# Fitting a minibinder to the aromatic face of a cold shock protein

An exposed aromatic ring offers a binder a greasy surface to cover, but covering it can also strip water from polar neighbors. The major cold shock protein poses this problem across a face of β-strands, with rings lying among charged side chains and flanking loops.

The target sequence is: MTNGTVKWFNAEKGFGFITQENGTDVFAHFSEIQSNGFKSLDEGQKVSFDLEQGQRGLQATNICKIA

The starting design, a 94-residue minibinder, is: SKLRKLIDDFFDKFKKKLKKLKKKDSLSSAEKKKIRRKILRDMMKDFRKKLEANNASKYLKGISLDSFLDNMEDAIIDQADMMIDEDAEKKANQ

Co-folded model of the target and the binder:
């Protein structure tokens, strides 16, 4: 489990970026957002997530809003 | 940022092409998916060149240009496929 802050997200585009505590960015696919309703994140939103190393590089999975 | 503007410009053009495709009622959902993916693939080639020319990958710390483009293409396809499926579902319910 890793913490970060949403750098940018757009629900209409279906993706965004999360800046990790170490200063690196990670890609966020809309389907990985854990919510009861619509899947969206706000700029500056603090989140927790898992890092997964896929064939396309590191991705944020299991993204949960915190604070 | 320069990257955010480039992404916004890409989507503006893509949405216009999709709007024209959506109006072609003679095409099936599967035919529209095929054409949309071809449009996307062609536009991604041009987008890659624009990102390289603007050194835009430097705004993504820790994400390679290849990784970004592949993930972006996947996200666009997944969201667009969901919208087409919703339209077909609405027609079936009519």
């Amino acid at each position: 489990m890793t913490n970060g802050t949403v750098k940018w997200f757009n629900a209409e585009k279906g993706f965004g970026f999360i800046t990790q505590e170490n200063g690196t960015d990670v890609f966020a696919h809309f389907s990985e957002i854990q919510s009861n309703g619509f899947k969206s994140l706000d700029e500056g939103q603090k989140v927790s997530f898992d890092l997964e190393q896929g064939q396309r590089g590191l991705q944020a999975t299991n993204i949960c809003k915190i604070a | 940022s320069k990257l955010r503007k480039l992404i916004d410009d890409f989507f503006d053009k893509f949405k216009k092409k999709l709007k024209k495709l959506k109006k072609k009622d003679s095409l099936s959902s599967a035919e529209k998916k095929k054409i949309r993916r071809k449009i996307l693939r062609d536009m991604m080639k041009d987008f890659r060149k624009k990102l390289e020319a603007n050194n835009a990958s430097k705004y993504l710390k820790g994400i390679s240009l290849d990784s970004f483009l592949d993930n972006m293409e996947d996200a666009i396809i997944d969201q667009a496929d969901m919208m087409i499926d919703e339209d077909a579902e609405k027609k079936a319910n009519q």

The binder meets this face with its first helix, its third helix and a loop. Every structure here, and every gain, loss or draw, is computed rather than measured. Each mutant is built on the running best, and edits are always to the binder.

## Phe11Tyr and Gln79Lys

Phe11, in the first helix, rests on the target's Lys13 and Phe15. Gln79, in the third, hydrogen-bonds to the target backbone at Ala11 and Glu12. The modeled complex suggests that Phe11Tyr with Gln79Lys tightens binding, making this the running best.

Tyr11 trades Phe15 for the target's Glu12, hydrogen-bonding to its backbone. Lys79 keeps the Ala11 bond and reaches the target's Phe30. Either edit could be responsible.

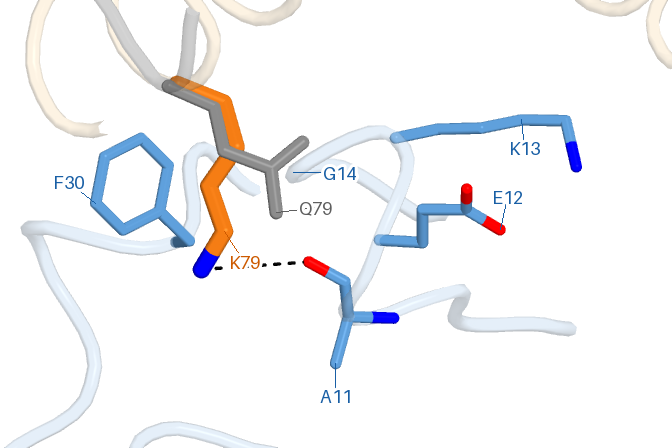
Gln79Lys near target Ala11, Glu12 and Phe30, with the old side chain gray, the new one orange and target residues blue. Each close-up shows one of several predicted models, with close polar atoms joined by dashes; the text goes by what most predictions agree on, which may be fewer bonds.

## Asp78Ala and Lys79Arg

Asp78 hydrogen-bonds to the target's His29 and touches its Phe30, as Lys79 also does. With Asp78Ala and Lys79Arg, the binder is predicted to perform like the running best, which stays.

Arg79 preserves the lysine's contacts. Ala78 loses His29, but the binder's Asp74 picks up a hydrogen bond to it, perhaps compensating.

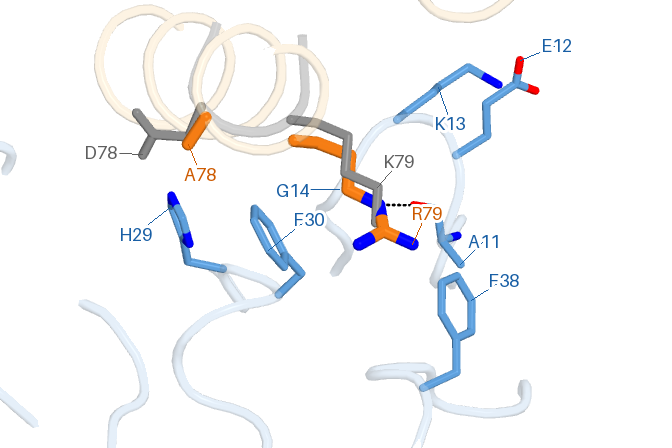
Asp78Ala and Lys79Arg near target Ala11, Gly14, His29 and Phe30.

## Asn71Met, Asp87Ala and Lys90Arg

All three sit in the third helix. Asn71 lies on the target's Phe27 and hydrogen-bonds to its Gln59 and Arg56 backbone; the others make no lasting contact. Together, Asn71Met, Asp87Ala and Lys90Arg seem favorable to predicted binding, and all are carried forward.

Met71 gives up the hydrogen bonds and nestles against those same target residues. A flexible, nonpolar side chain plausibly suits the ring, though the two noncontacting edits may also contribute.

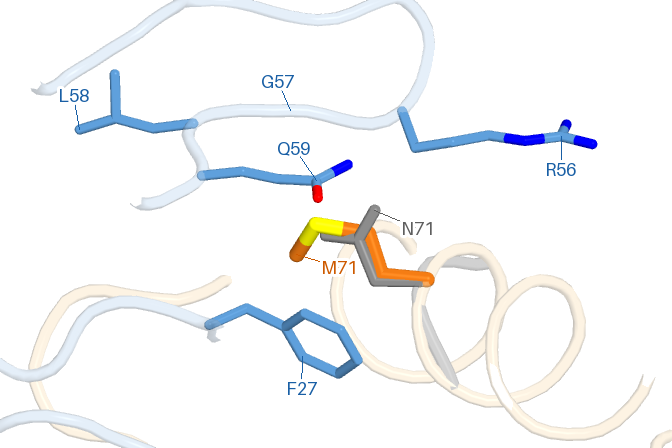
Asn71Met near target Phe27, Arg56 and Gln59.

## Arg4Leu and Tyr11Phe

In the first helix, Arg4 leans on the target's Trp8 and forms a salt bridge with its Glu43, while Tyr11 bonds to the target's Glu12 backbone. The model suggests that Arg4Leu with Tyr11Phe strengthens binding, so both enter the running best.

Leu4 keeps only Trp8, and Phe11 returns to the target's Phe15. Better nonpolar coverage of the rings may outweigh the lost polar bonds.

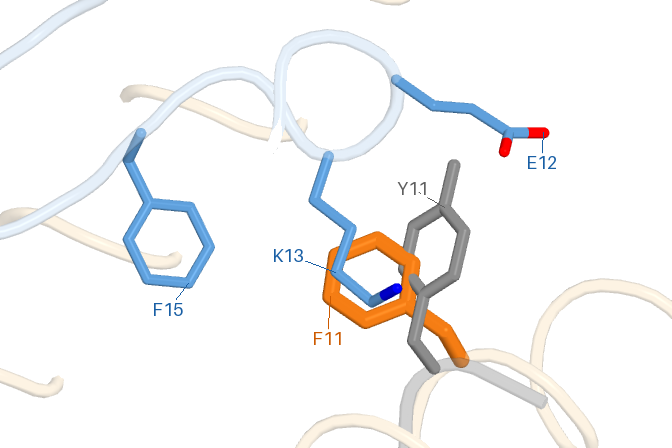
Tyr11Phe near target Glu12, Lys13 and Phe15.

## Asp78Tyr

Asp78 still supplies its hydrogen bond to the target's His29. With Asp78Tyr, the binder is predicted to underperform the running best.

Tyr78 spreads over the target's His29, Phe30 and Ser31 without that bond, and the binder's Ala75 leaves target Phe27. Since alanine was tolerated in an earlier pair, bulk may be part of the problem.

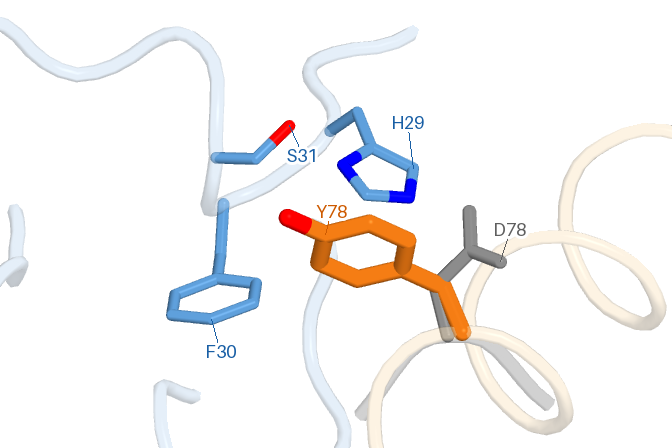
Asp78Tyr near target His29, Phe30 and Ser31.

## Ser57Gly and Lys79Ser

Ser57, in the loop, has no persistent partner, while Lys79 spans the target's Ala11 backbone and Phe30. Ser57Gly with Lys79Ser appears strongly unfavorable to predicted binding.

Ser79 loses the hydrogen bond and only grazes the target. It is probably too short for a job that lysine and arginine both manage, although Gly57 could also make the loop floppier.

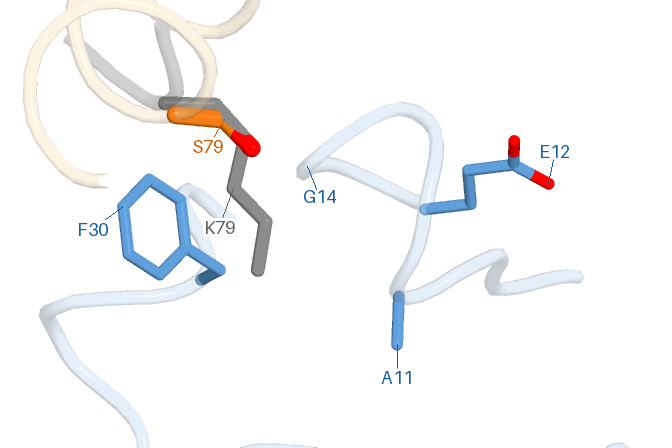
Lys79Ser near target Ala11, Glu12 and Phe30.

## Leu4Arg and Leu60Arg

Leu4 covers the target's Trp8, and Leu60, in the loop, covers its Phe17. The modeled complex suggests that Leu4Arg with Leu60Arg loosens binding.

Both arginines keep their rings, and Arg4 regains the salt bridge to target Glu43. Partly burying charged groups may cost more than the bridge repays.

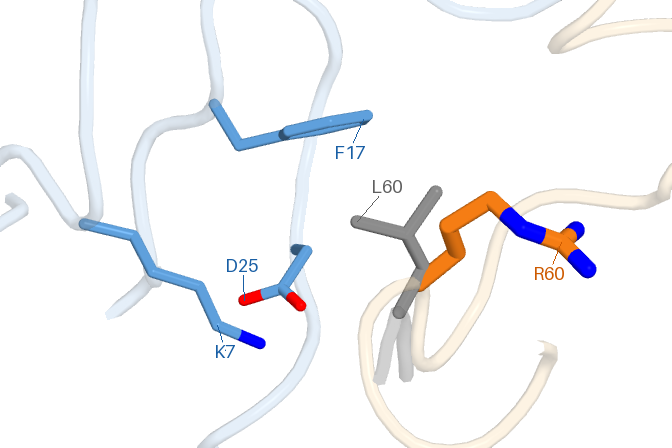
Leu60Arg near target Lys7, Phe17 and Asp25.

## Asp70Tyr and Asp78Leu

These third-helix aspartates meet the target's Arg56 and His29, respectively. With Asp70Tyr and Asp78Leu, the binder is predicted to fall far behind the running best.

Both replacements touch the same partners, but the His29 hydrogen bond disappears and the binder's Ala75 again leaves target Phe27. Bulk at position 78 is a suspect, as is removing negative charge beside the arginine.

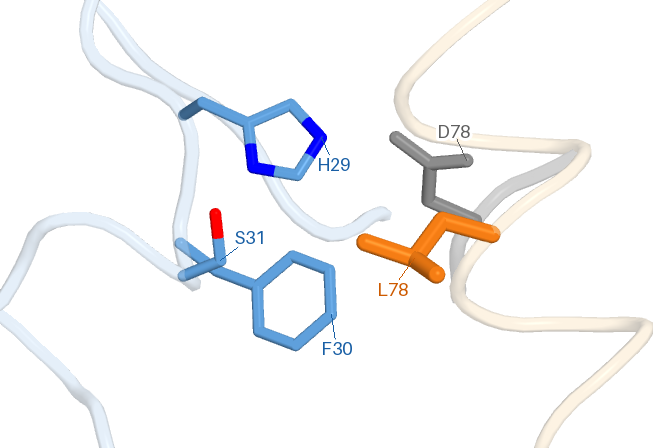
Asp78Leu near target His29, Phe30 and Ser31.

## Leu60Phe and Met82Asp

Leu60 sits on the target's Phe17, and Met82, late in the third helix, on its Phe30. Leu60Phe with Met82Asp seems inconsequential for predicted binding, and neither is kept.

Phe60 holds Phe17 and adds the target's Asp25, while Asp82 only brushes Phe30. Both edits may be harmless, or they may cancel.

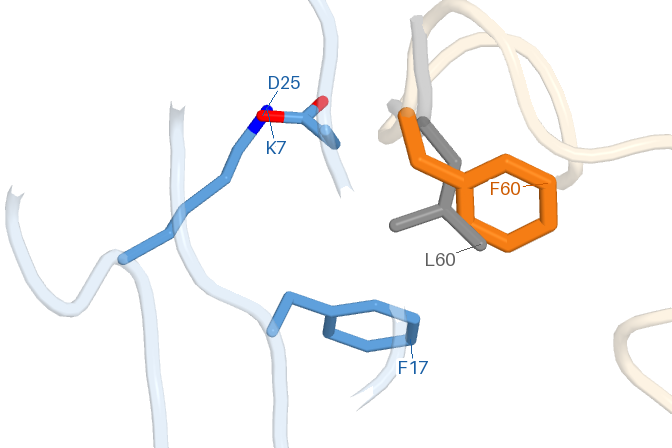
Leu60Phe near target Lys7, Phe17 and Asp25.

## Ile63Leu

The loop's Ile63 lies against the target's Asp25 and Val26. The model suggests that Ile63Leu leaves binding about the same, so isoleucine stays.

Leu63 touches the target's Phe17 instead, apparently an even exchange.

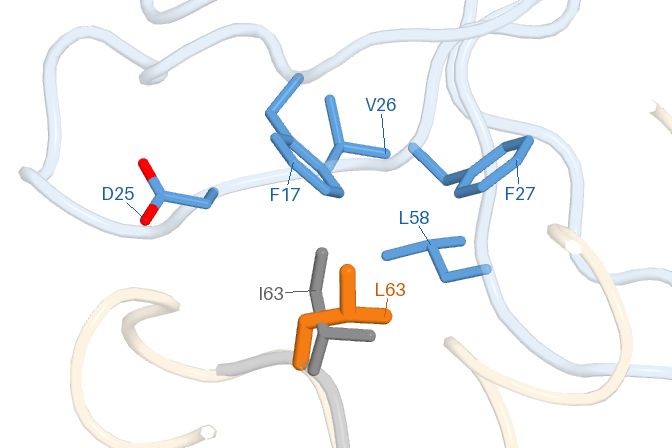
Ile63Leu near target Phe17, Asp25 and Val26.

## Ile7Leu

Ile7, in the first helix, contacts the target's Lys13 and Phe15. With Ile7Leu, the binder is expected to match the running best, which stands.

Leu7 keeps Phe15 and swaps Lys13 for the target's Trp8. Either isomer seems to supply enough nonpolar surface.

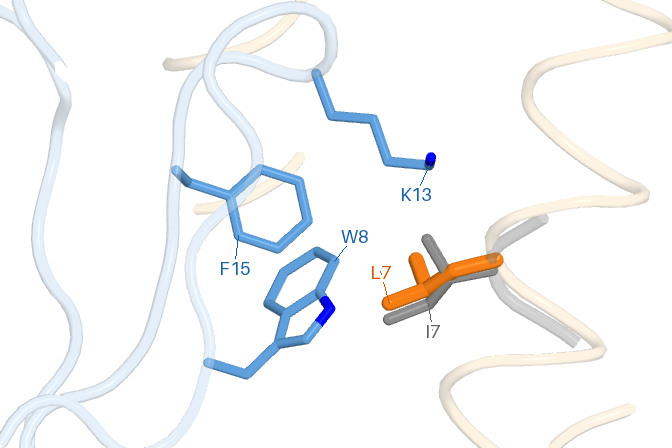
Ile7Leu near target Trp8, Lys13 and Phe15.

## Phe11Leu and Lys61Phe

Phe11 rests on the target's Lys13 and Phe15, while the backbone of the loop's Lys61 hydrogen-bonds to target Asp25. Phe11Leu with Lys61Phe looks very unfavorable to predicted binding.

Leu11 retains both partners, but Phe61 loses the hydrogen bonds. The binder's Tyr59 also loses its bond to target Lys7, and its Asp8 the salt bridge to Lys13. Backbone bonds need no particular side chain, so the loop may have shifted; losing the ring at position 11 could matter too.

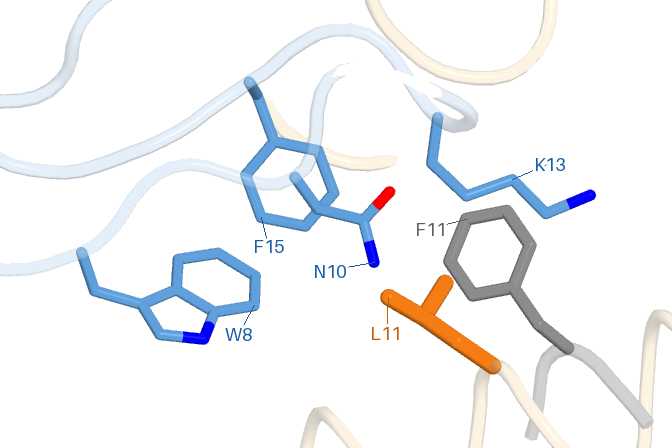
Phe11Leu near target Trp8, Lys13 and Phe15.

## Leu60Ile and Phe68Tyr

Leu60 touches the target's Phe17, and Phe68, in the third helix, lies among its Phe15, Phe17 and Phe27. The modeled complex suggests that Leu60Ile with Phe68Tyr greatly weakens binding.

Ile60 keeps its partner, while Tyr68 loses Phe15. A hydroxyl may be unwelcome in this aromatic cluster, though the isoleucine's branching could share the blame.

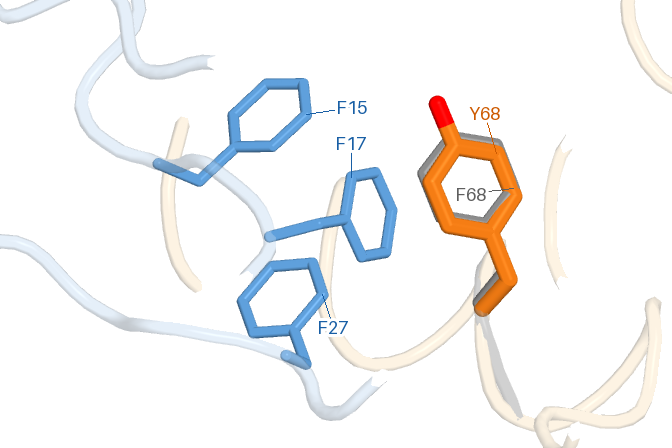
Phe68Tyr near target Phe15, Phe17 and Phe27.

## Met82Ala

Met82 lies over the target's Phe30. With Met82Ala, the binder is predicted to perform like the running best, and methionine remains.

Ala82 hardly reaches the ring. Together with the earlier aspartate, this suggests the contact contributes little.

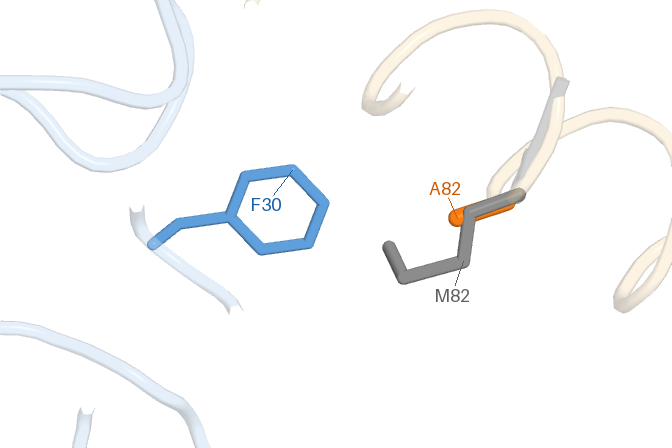
Met82Ala near target Phe30.

## Leu4Ile

Leu4 contacts only the target's Trp8. Leu4Ile appears to make no real difference to predicted binding and is not adopted.

Ile4 covers the same ring, so nonpolar character probably counts for more than exact shape.

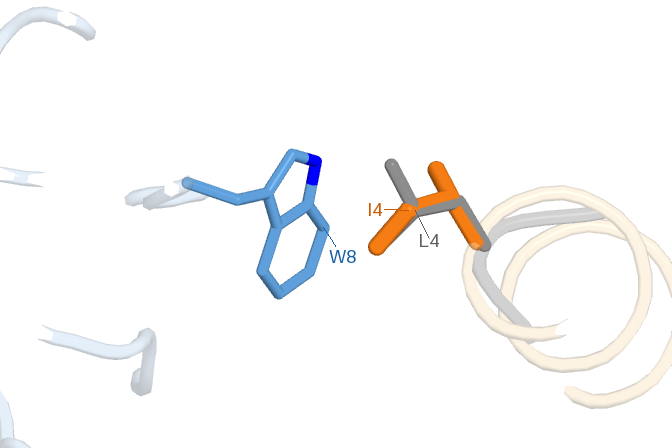
Leu4Ile near target Trp8.

## Phe11His

Phe11 sits against the target's Lys13 and Phe15. The model suggests that Phe11His tightens binding, and it joins the running best.

His11 lies on the target's Glu12 and Lys13, while the binder's Ile76 moves onto target Phe15. The binder's Lys15 and Lys79 also gain packing on Glu12 and Lys13, respectively. A compact polar ring may suit this charged loop, but polarity alone is an incomplete explanation: tyrosine made a similar shift and was replaced in a pair predicted to bind better.

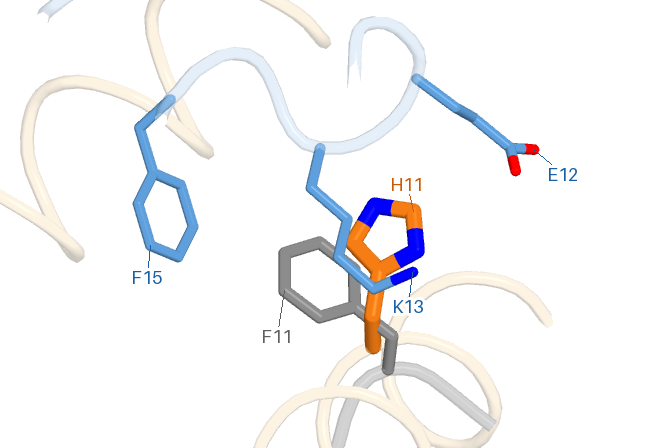
Phe11His near target Glu12, Lys13 and Phe15.

## The resulting design

The Phe11His mutant is the overall best, with a confidently modeled interface and far better predicted binding than the start. It carries Arg4Leu, Phe11His, Asn71Met, Gln79Lys, Asp87Ala and Lys90Arg.

Its sequence is: SKLLKLIDDFHDKFKKKLKKLKKKDSLSSAEKKKIRRKILRDMMKDFRKKLEANNASKYLKGISLDSFLDMMEDAIIDKADMMIDEAAERKANQ

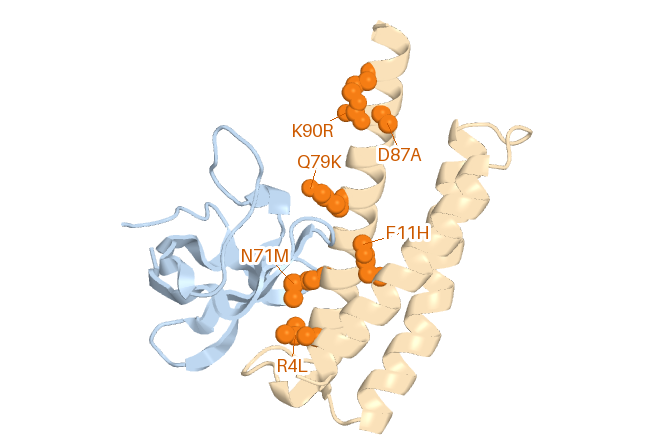
The final complex, with the target pale blue, the binder pale orange and side chains that differ from the start as orange spheres.

## What this target wants

The predictions favor nonpolar cover for the target's central rings: leucine or isoleucine at binder positions 4 and 7 for Trp8 and Phe15, leucine or phenylalanine at 60 for Phe17, and Phe68 and Met71 over Phe27. Around the rim they favor polar groups: histidine at binder position 11, a long basic side chain at 79 reaching the target's Ala11 backbone, and a small residue at 78, where aspartate bonds to target His29. The best model also keeps the binder's Lys61 backbone paired with target Asp25, and its Asp70 and Asp74 beside target Arg56. Binder position 82 is forgiving.

The clearest thing to avoid is bulk at binder position 78. Paired edits also argue, less directly, against arginine at 4 or 60, serine at 79, tyrosine at 68 and changes that unseat the binder's loop from the target's Asp25.